# Designing an antibody against an Lrp/AsnC family regulator

A protein surface that mixes positive and negative charges poses a difficult chemical problem: a side chain that attracts one residue may repel its neighbor, and any polar group it covers needs a partner to replace water. The site considered here is such a surface, on an Lrp/AsnC family transcriptional regulator from Candidatus Coatesbacteria. The binder is an antibody Fv. Every structure and every effect on binding described here comes from computation rather than experiment.

Target sequence: MRAYVLIEVESGKVEGVFQSLKNIKEVERVDALLGPFDLIVFLEAEPYNIGSIVLNNIQSIDGVKKTTTCNVIKIRE

Starting antibody: VH: QVQLQQPGSELVRPGASVKLSCKASGYDFTPFNFHWVKQRPGQGLEWIGNIDEYDGETNYNEKFKRKATLTVDTSSNTAYMELSSLTSEDSAVYFCTVSHFTYWGQGTSVTVSS VL: DVVMTQTPLSLPVSLGDQASISCRSSQSLDPDGYPIYVHWYLQKPGQSPKLLIYKDSNRESGVPDRFSGSGSGTDFTLKISRVEAEDLGVYFCSQKLDYRITFGGGTKLEIK

Predicted structure:
Amino acid sequence: MRAYVLIEVESGKVEGVFQSLKNIKEVERVDALLGPFDLIVFLEAEPYNIGSIVLNNIQSIDGVKKTTTCNVIKIRE
Amino acid sequence: QVQLQQPGSELVRPGASVKLSCKASGYDFTPFNFHWVKQRPGQGLEWIGNIDEYDGETNYNEKFKRKATLTVDTSSNTAYMELSSLTSEDSAVYFCTVSHFTYWGQGTSVTVSS
Amino acid sequence: DVVMTQTPLSLPVSLGDQASISCRSSQSLDPDGYPIYVHWYLQKPGQSPKLLIYKDSNRESGVPDRFSGSGSGTDFTLKISRVEAEDLGVYFCSQKLDYRITFGGGTKLEIK
């Protein structure tokens, strides 16, 4: 089960949040962005764990303002 | 907690094939990546490959690409590894593991009798 | 493939000693934007491996704080601050780069 999490971060805290995200077991990649979001996270986890990871492991990081979780879907068979 | 159920042992003849199973069970369920690991007696661990339960995508260690075939049955949450053209070098314990190597099966001991 | 060279092969200790186990990779494991995929495991006789440390320095749930991992680039270390009897067994490191996984050769932690 794959998901992307778009993250808005408090001014001056992007680097700290970036390093903290890399330490989450289910995080496969973190990228910094130019635009309305500061970071994007690629998650691989069991479906029942996605919400818990976002709520308890991502949103709890000092400097995280808002998260938007986008589950990956398959468009073609 | 997630539990992985593997058969304890398999006795097989050289040149034959064997299909090993790894059944995932637990409070909540669908593991997304089954990894398989080989351990010969008194030796280290070798990663064989993985299969993604969601889309059936596989990655293999090149050493095992012509030895092992990974499949999954999503309806039963069971991963399978078929080992072909067995030799004495294939005698080992074979583990399955899921959830980023968090949960491990107890392993299946495969013995290839010559 | 990335080679993980693990030392020592055998580490005799007394209970209460500090223990240190090293893994060296043939390539750097910390490219920008990616986690350091170095994990540490303990395998007791007749058992499967048990995850202790994930992503270089993160303790798995239920693992005592006497276990710590650290490293960067090609050099990674597992430390046990005060060895207890339940810590005895064979320790392995692993790495992941480009979806491929390799293990270190193992270190047997045993009472001298």
């Amino acid at each position: 089960m794959r998901a992307y999490v778009l993250i808005e971060v408090e001014s001056g805290k992007v680097e700290g949040v970036f390093q903290s995200l890399k330490n989450i077991k289910e995080v496969e990649r973190v990228d910094a962005l130019l635009g309305p979001f500061d970071l994007i996270v690629f998650l691989e986890a069991e479906p029942y764990n996605i919400g818990s990871i976002v709520l308890n492991n991502i949103q709890s990081i000092d400097g995280v303002k808002k998260t938007t979780t986008c589950n990956v879907i398959k468009i073609r068979e | 907690q997630v539990q992985l159920q593997q058969p304890g042992s398999e006795l097989v003849r050289p040149g034959a094939s064997v299909k090993l199973s790894c059944k995932a069970s637990g409070y909540d369920f669908t593991p997304f990546n089954f990894h398989w690991v080989k351990q010969r007696p008194g030796q280290g661990l070798e990663w064989i490959g993985n299969i993604d339960e969601y889309d059936g995508e596989t990655n293999y260690n090149e050493k095992f690409k012509r030895k092992a075939t990974l499949t999954v049955d999503t309806s039963s949450n069971t991963a399978y590894m078929e080992l072909s053209s067995l030799t004495s070098e294939d005698s080992a314990v074979y583990f399955c593991t899921v959830s980023h190597f968090t949960y491990w099966g107890q392993g299946t001991s495969v013995t290839v009798s010559s | 493939d990335v080679v993980m060279t693990q030392t020592p092969l055998s580490l005799p200790v007394s209970l209460g000693d500090q223990a240190s186990i090293s893994c060296r990779s043939s390539q750097s494991l910390d490219p920008d934007g990616y986690p350091i995929y170095v994990h540490w495991y303990l395998q007791k006789p007749g058992q499967s491996p048990k995850l202790l440390i994930y992503k270089d320095s993160n303790r798995e749930s239920g693992v005592p704080d006497r276990f710590s991992g650290s490293g960067s680039g090609t050099d990674f270390t597992l430390k046990i601050s005060r060895v207890e009897a339940e810590d005895l067994g064979v320790y392995f490191c692993s790495q992941k780069l480009d979806y491929r996984i390799t293990f270190g050769g193992g270190t047997k932690l045993e009472i001298k």

Residues are numbered sequentially along each chain, not by an antibody scheme. In the starting model, the light chain mainly faces the target stretch from Lys22 to Val30, while the heavy chain reaches target Met1, Arg2, Lys25, Glu26, Glu44 and Glu46. Each mutant is built on, and compared with, the best design so far, initially the starting antibody.

1. What does heavy-chain Pro31Ser do in CDR-H1? It is predicted to weaken binding. Serine lies against target Glu46, which proline only grazes, and some contacts form elsewhere. However, heavy-chain Asp55 loses its salt bridge to target Arg2, and heavy-chain Ser99 its hydrogen bond to target Glu46. Proline's ring may help shape the loop in a way that supports these interactions, and it stays.

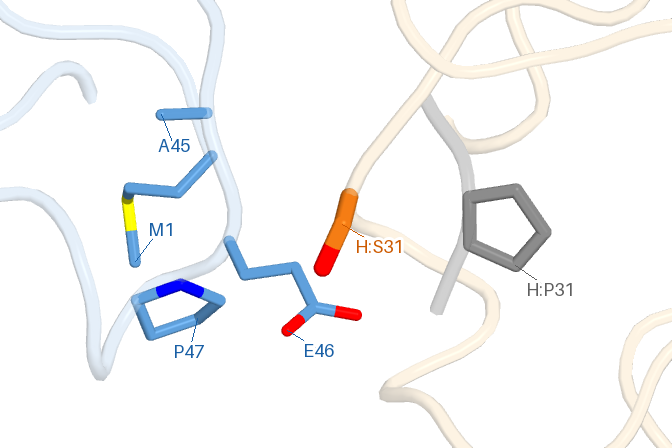
Heavy-chain Pro31Ser near target Met1, Ala45, Glu46 and Pro47, with the old binder overlaid on the new pose; in the close-ups, old side chains are gray, new ones orange and target residues blue. These views use one predicted model apiece and draw its polar contacts as dashes; the text counts only contacts that most of the models share.

2. How does light-chain Asn58His fare in CDR-L2? The mutation is predicted to be deleterious, so asparagine is kept. Both side chains rest against Asn23, in a target helix, and both hydrogen-bond to it. The contacts therefore do not explain the difference, although the bulkier ring may fit less comfortably.

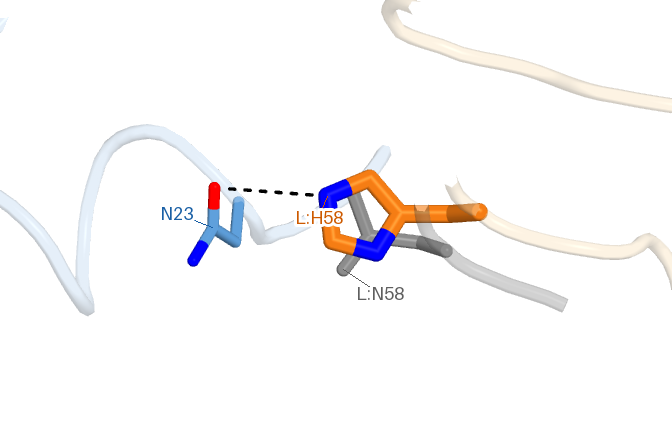
Light-chain Asn58His beside target Asn23.

3. What follows from heavy-chain His100Asn/light-chain Lys55Glu? The pair is predicted to be severely damaging and is dropped. The mutant cannot be placed reliably on the target. In the parent, the CDR-H3 histidine lies against target Lys25 and Glu26 and hydrogen-bonds to the backbone of target Glu44. The CDR-L2 lysine bonds to the target backbone at Lys22, Ile24 and Val27. Glutamate cannot donate such bonds, a plausible cost, but the effects of the two mutations cannot be separated.

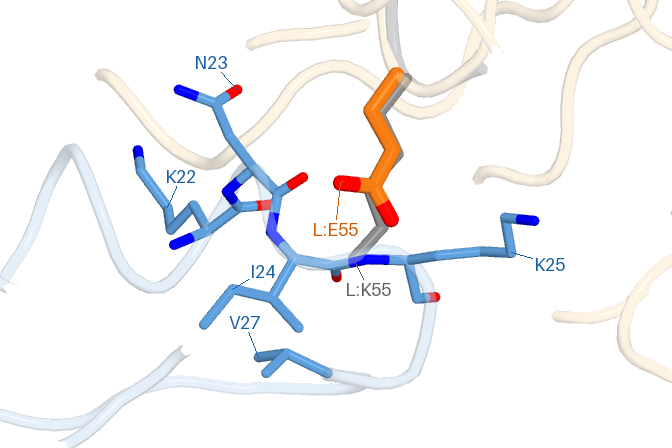
Light-chain Lys55Glu, overlaid on the earlier design's pose, with target Lys22, Asn23, Ile24, Lys25 and Val27.

4. What is the effect of heavy-chain His100Lys/light-chain Asp32Ile? This mutant is predicted to weaken binding and is set aside. The lysine forms salt bridges with target Glu28 and Glu44, but lacks histidine's backbone hydrogen bond and its contact with target Glu26. In CDR-L1, isoleucine brushes target Arg29, whereas aspartate has no lasting partner. Either mutation could be responsible, and added salt bridges evidently do not guarantee a better design.

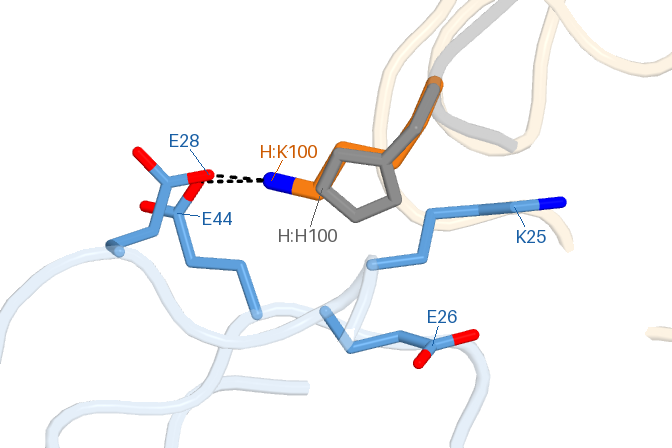
Heavy-chain His100Lys among target Lys25, Glu26, Glu28 and Glu44.

5. How does the interface respond to heavy-chain Tyr54Thr/light-chain Pro35Leu? The combination is predicted to be neutral and is not adopted. In CDR-H2, the smaller threonine gives up tyrosine's contact with target Met1. In CDR-L1, leucine keeps proline's contact with target Lys22 but not with Glu28. Heavy-chain Asp55 trades target Arg2 for Lys74, which heavy-chain Glu57 also engages, so gains may offset losses.

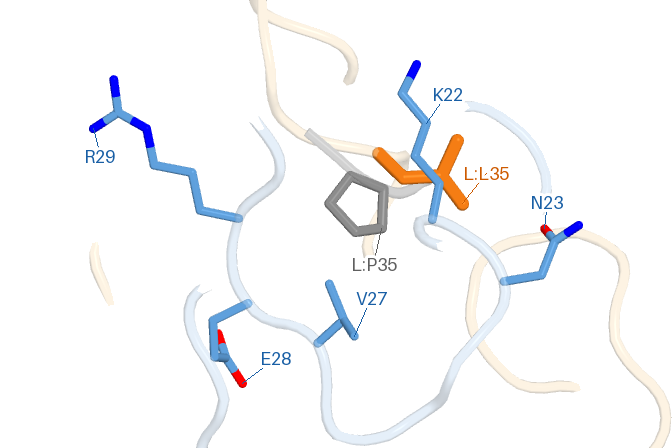
Light-chain Pro35Leu near target Lys22, Asn23, Val27, Glu28 and Arg29.

6. What comes of heavy-chain Asp28Glu in CDR-H1? It is predicted to strengthen binding, and this mutant becomes the best design so far. The side chain keeps its charge, grows by a methylene group and still only skims target Tyr48. Elsewhere, heavy-chain Tyr54 gains contact with target Pro47, suggesting an indirect benefit from a small adjustment in fit.

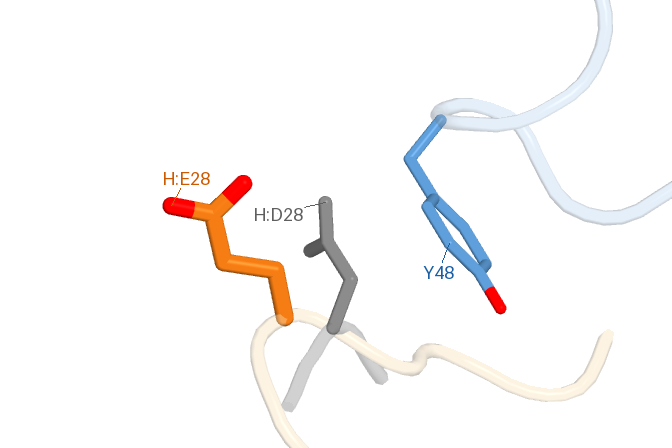
Heavy-chain Asp28Glu beside target Tyr48.

7. What happens with heavy-chain Phe32Tyr/light-chain Tyr54Ala? Together they are predicted to be damaging, and neither is retained. The new CDR-H1 tyrosine keeps phenylalanine's contacts with target Glu44, Ala45 and Glu46 and also reaches Met1. The framework alanine still meets target Lys25, but offers far less surface than a ring. Light-chain Tyr37 also loses its hydrogen bond to the backbone of target Glu28. The missing ring may matter, though this pair cannot establish that.

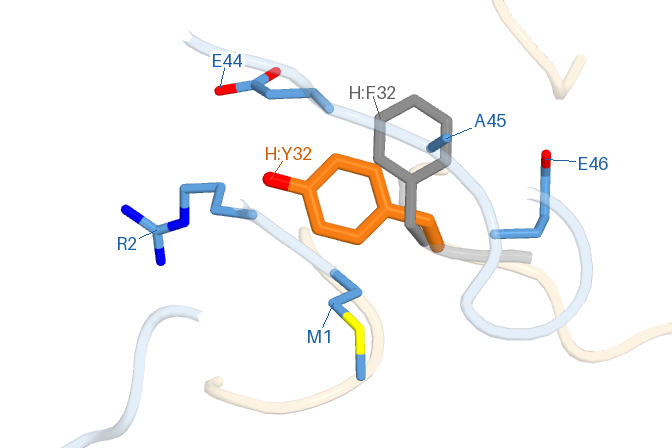
Heavy-chain Phe32Tyr with target Met1, Arg2, Glu44, Ala45 and Glu46.

8. How does light-chain Leu97Val perform in CDR-L3? The mutation is predicted to be advantageous and is carried forward with heavy-chain Asp28Glu. Neither leucine nor valine has a persistent contact with the target. Light-chain Lys55 regains a contact with target Asn23 seen in the starting model. The shorter, branched side chain may influence how the loops settle, but the contacts offer no direct explanation.

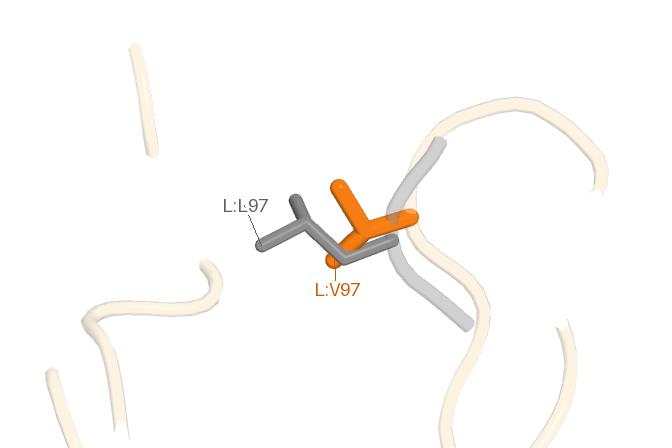
Light-chain Leu97Val, with no target residue near enough to show.

9. What does heavy-chain Pro31Phe change? It is predicted to be tolerated, without a clear gain, so proline remains. In the best design so far, this proline rests against target Pro47. Phenylalanine does the same, and heavy-chain Tyr27 gains contact with target Tyr48. Given the serine result, the position may prefer a nonpolar ring without strictly requiring proline's rigidity.

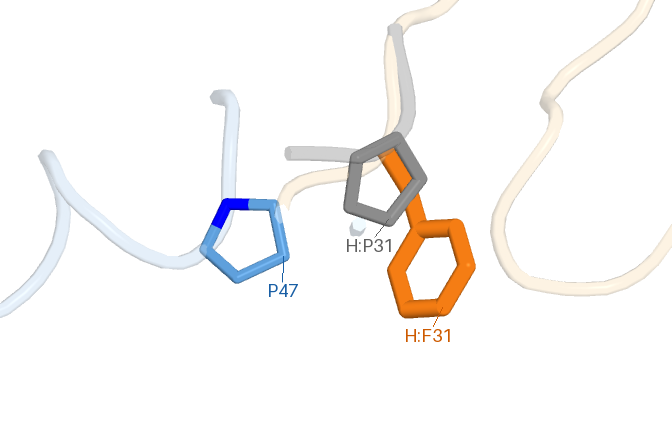
Heavy-chain Pro31Phe beside target Pro47.

10. Where does heavy-chain Phe29Ser/Tyr54Glu lead? The pair is predicted to be neutral and is not taken up. Heavy-chain position 29, in CDR-H1, makes no consistent target contact with either side chain. Glutamate replaces tyrosine's contacts with target Met1 and Pro47 with a hydrogen bond to the Met1 backbone, and heavy-chain Tyr27 meets target Tyr48. The polar bond may compensate for the lost ring, or the serine may mask a cost.

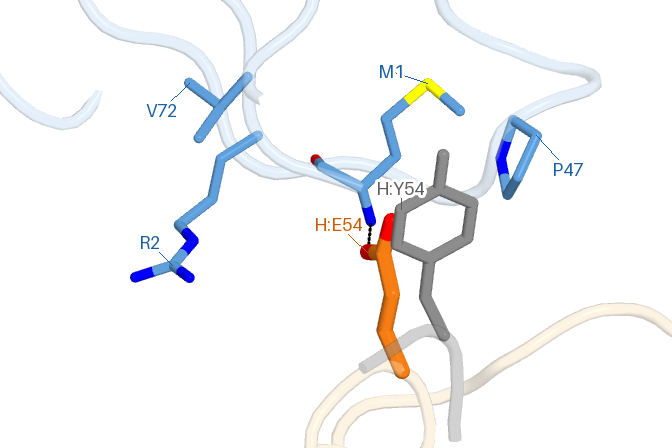
Heavy-chain Tyr54Glu near target Met1, Arg2, Pro47 and Val72.

11. What is the result of heavy-chain Phe29Ser/light-chain Ile36Leu? This mutant is predicted to be beneficial, and both mutations join the best design so far. Neither position, in CDR-H1 and CDR-L1 respectively, holds a stable target contact before or after. Light-chain Gly33 actually loses its backbone hydrogen bond to target Val30, and light-chain Pro35 its contacts with target Lys22 and Glu28. The contacts leave the gain unexplained, and neither mutation can be credited alone.

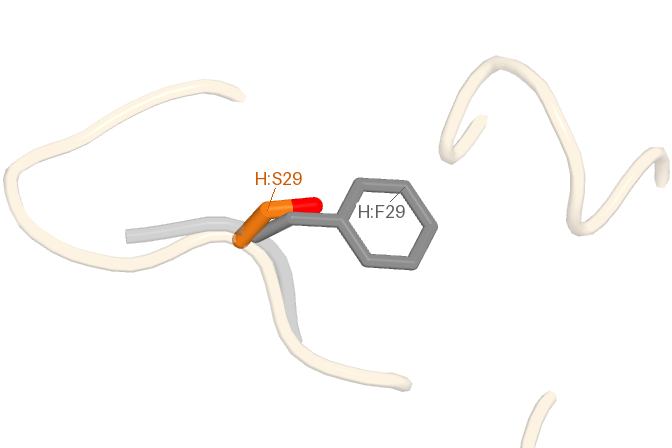
Heavy-chain Phe29Ser, with no target residue close enough to appear.

12. What does heavy-chain Glu57Lys do in CDR-H2? Binding is predicted to weaken, so glutamate stays. Here glutamate forms a salt bridge with target Arg2, while lysine finds no regular partner. Heavy-chain Asp52 also loses its hydrogen bond to the backbone of target Met1, and heavy-chain Tyr54 its contact with target Pro47. Placing a positive charge near the arginine probably loosens this whole patch.

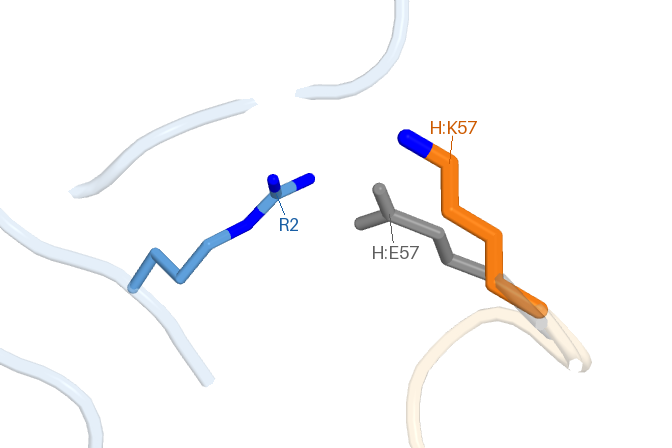
Heavy-chain Glu57Lys beside target Arg2.

13. How does heavy-chain His100Asn/light-chain Tyr99Leu fare? It is predicted to be strongly deleterious and is discarded. Histidine lies against target Lys25, Glu26 and Glu44, hydrogen-bonding to both the backbone and side chain of Glu44. The smaller asparagine retains only the Lys25 contact. Heavy-chain Asp55 also loses target Arg2, although light-chain Lys96 gains a salt bridge to target Glu44. Light-chain position 99, in CDR-L3, does not steadily engage the target in either form, making the loss of histidine the likelier, though unproven, cause.

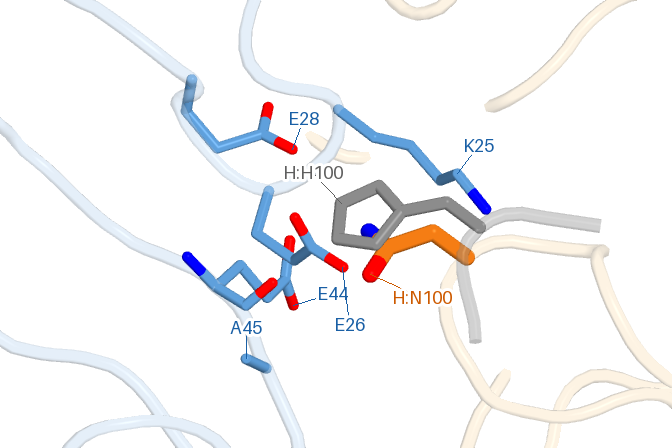
Heavy-chain His100Asn with target Lys25, Glu26, Glu28, Glu44 and Ala45.

14. What is the effect of light-chain Tyr54Gln in the framework? The mutation is predicted to be damaging, and tyrosine is kept. Glutamine still touches target Lys25 and adds a hydrogen bond to the backbone of target Asn23, but light-chain Asn58 loses its own bond to Asn23. An aromatic face probably suits lysine's long, positively charged side chain better, which also fits the mutant carrying alanine here.

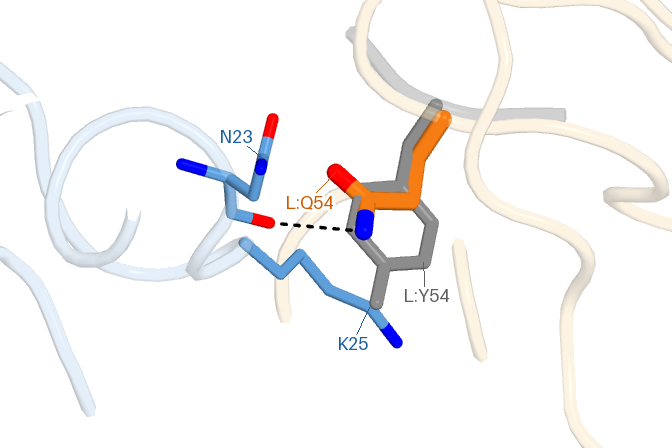
Light-chain Tyr54Gln beside target Asn23 and Lys25.

15. What follows from heavy-chain Tyr54Phe/Thr102Pro? The pair is predicted to weaken binding greatly and is rejected. The antibody shifts on the target, and phenylalanine meets target Val72 instead of Met1 and Pro47. In CDR-H3, proline cannot reproduce threonine's hydrogen bond to target Lys25. Heavy-chain Pro31 and Phe32 lose target Pro47 and Glu46, respectively, while new contacts form nearby. Since other mutants tolerate losing this tyrosine, proline is the stronger suspect, but it is not tested alone.

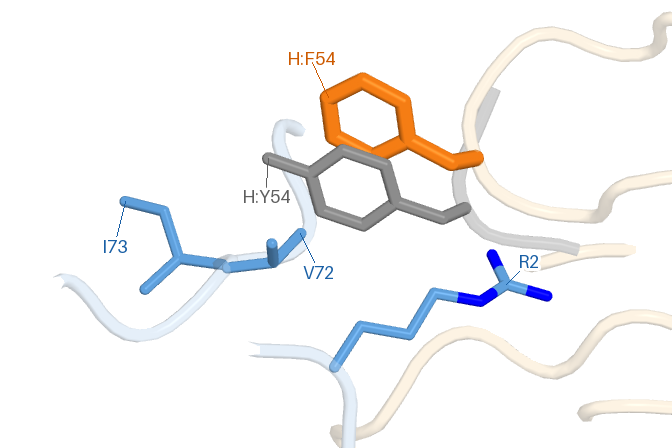
Heavy-chain Tyr54Phe, with the old binder overlaid on the new pose, near target Arg2, Val72 and Ile73.

16. What does heavy-chain Asn33Ala do in CDR-H1? It is predicted to be deleterious and is not kept. Asparagine makes only glancing contact with target Glu44, and alanine has no consistent partner. Heavy-chain Phe32 gains contacts, and heavy-chain Asp52 is relieved of the like charge of target Glu44. Yet Asp52 loses its bond to the target Met1 backbone, and heavy-chain Pro31 leaves target Pro47. Asparagine may help position its neighbors.

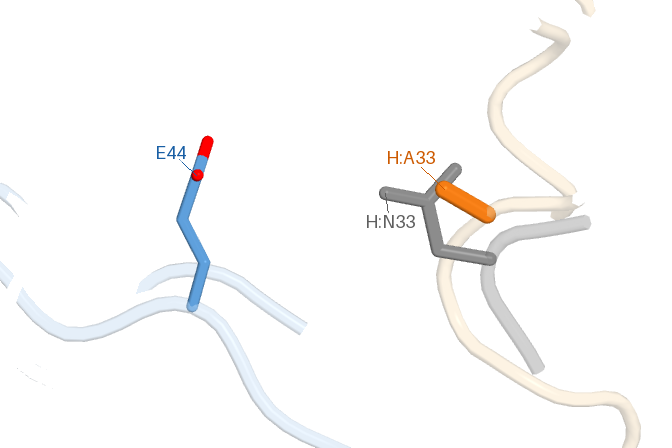
Heavy-chain Asn33Ala beside target Glu44.

The best design overall is mutant 11, carrying heavy-chain Asp28Glu/Phe29Ser and light-chain Ile36Leu/Leu97Val. It is predicted to bind much more strongly than the starting antibody, and its interface is modelled with confidence.

Final antibody: VH: QVQLQQPGSELVRPGASVKLSCKASGYESTPFNFHWVKQRPGQGLEWIGNIDEYDGETNYNEKFKRKATLTVDTSSNTAYMELSSLTSEDSAVYFCTVSHFTYWGQGTSVTVSS VL: DVVMTQTPLSLPVSLGDQASISCRSSQSLDPDGYPLYVHWYLQKPGQSPKLLIYKDSNRESGVPDRFSGSGSGTDFTLKISRVEAEDLGVYFCSQKVDYRITFGGGTKLEIK

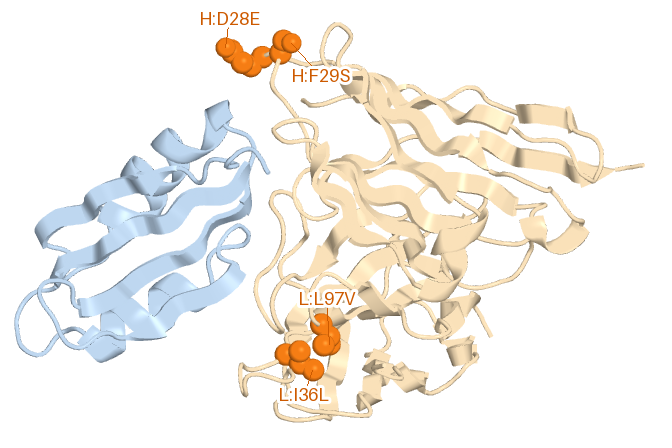
The final complex, with the target pale blue, the binder pale orange and side chains that differ from the start as orange spheres.

What does this target want from a binder? Around target Lys22 to Val27, the predictions favor a backbone hydrogen-bond donor at light-chain Lys55 and a compact amide at light-chain Asn58. They favor surrounding target Lys25 with an aromatic ring (light-chain Tyr54), an acid (light-chain Glu60) and a hydroxyl (heavy-chain Thr102). Heavy-chain His100 appears central, offering both a ring and hydrogen bonding to target Glu44, although it is only ever replaced alongside another mutation. Target Arg2 is best met by acids, heavy-chain Asp55 and Glu57, and target Pro47 by a nonpolar ring at heavy-chain position 31. Light-chain Lys96 and heavy-chain Ser99, both untested, pair with target Glu28 and Glu46.

The predictions argue against a positive charge at heavy-chain position 57, trimming heavy-chain Asn33, removing the ring of light-chain Tyr54 and, less certainly, proline at heavy-chain position 102 or an acid at light-chain position 55. They favor preserving the polar core and adjusting its surroundings, since every retained mutation lies at a position with little or no direct target contact.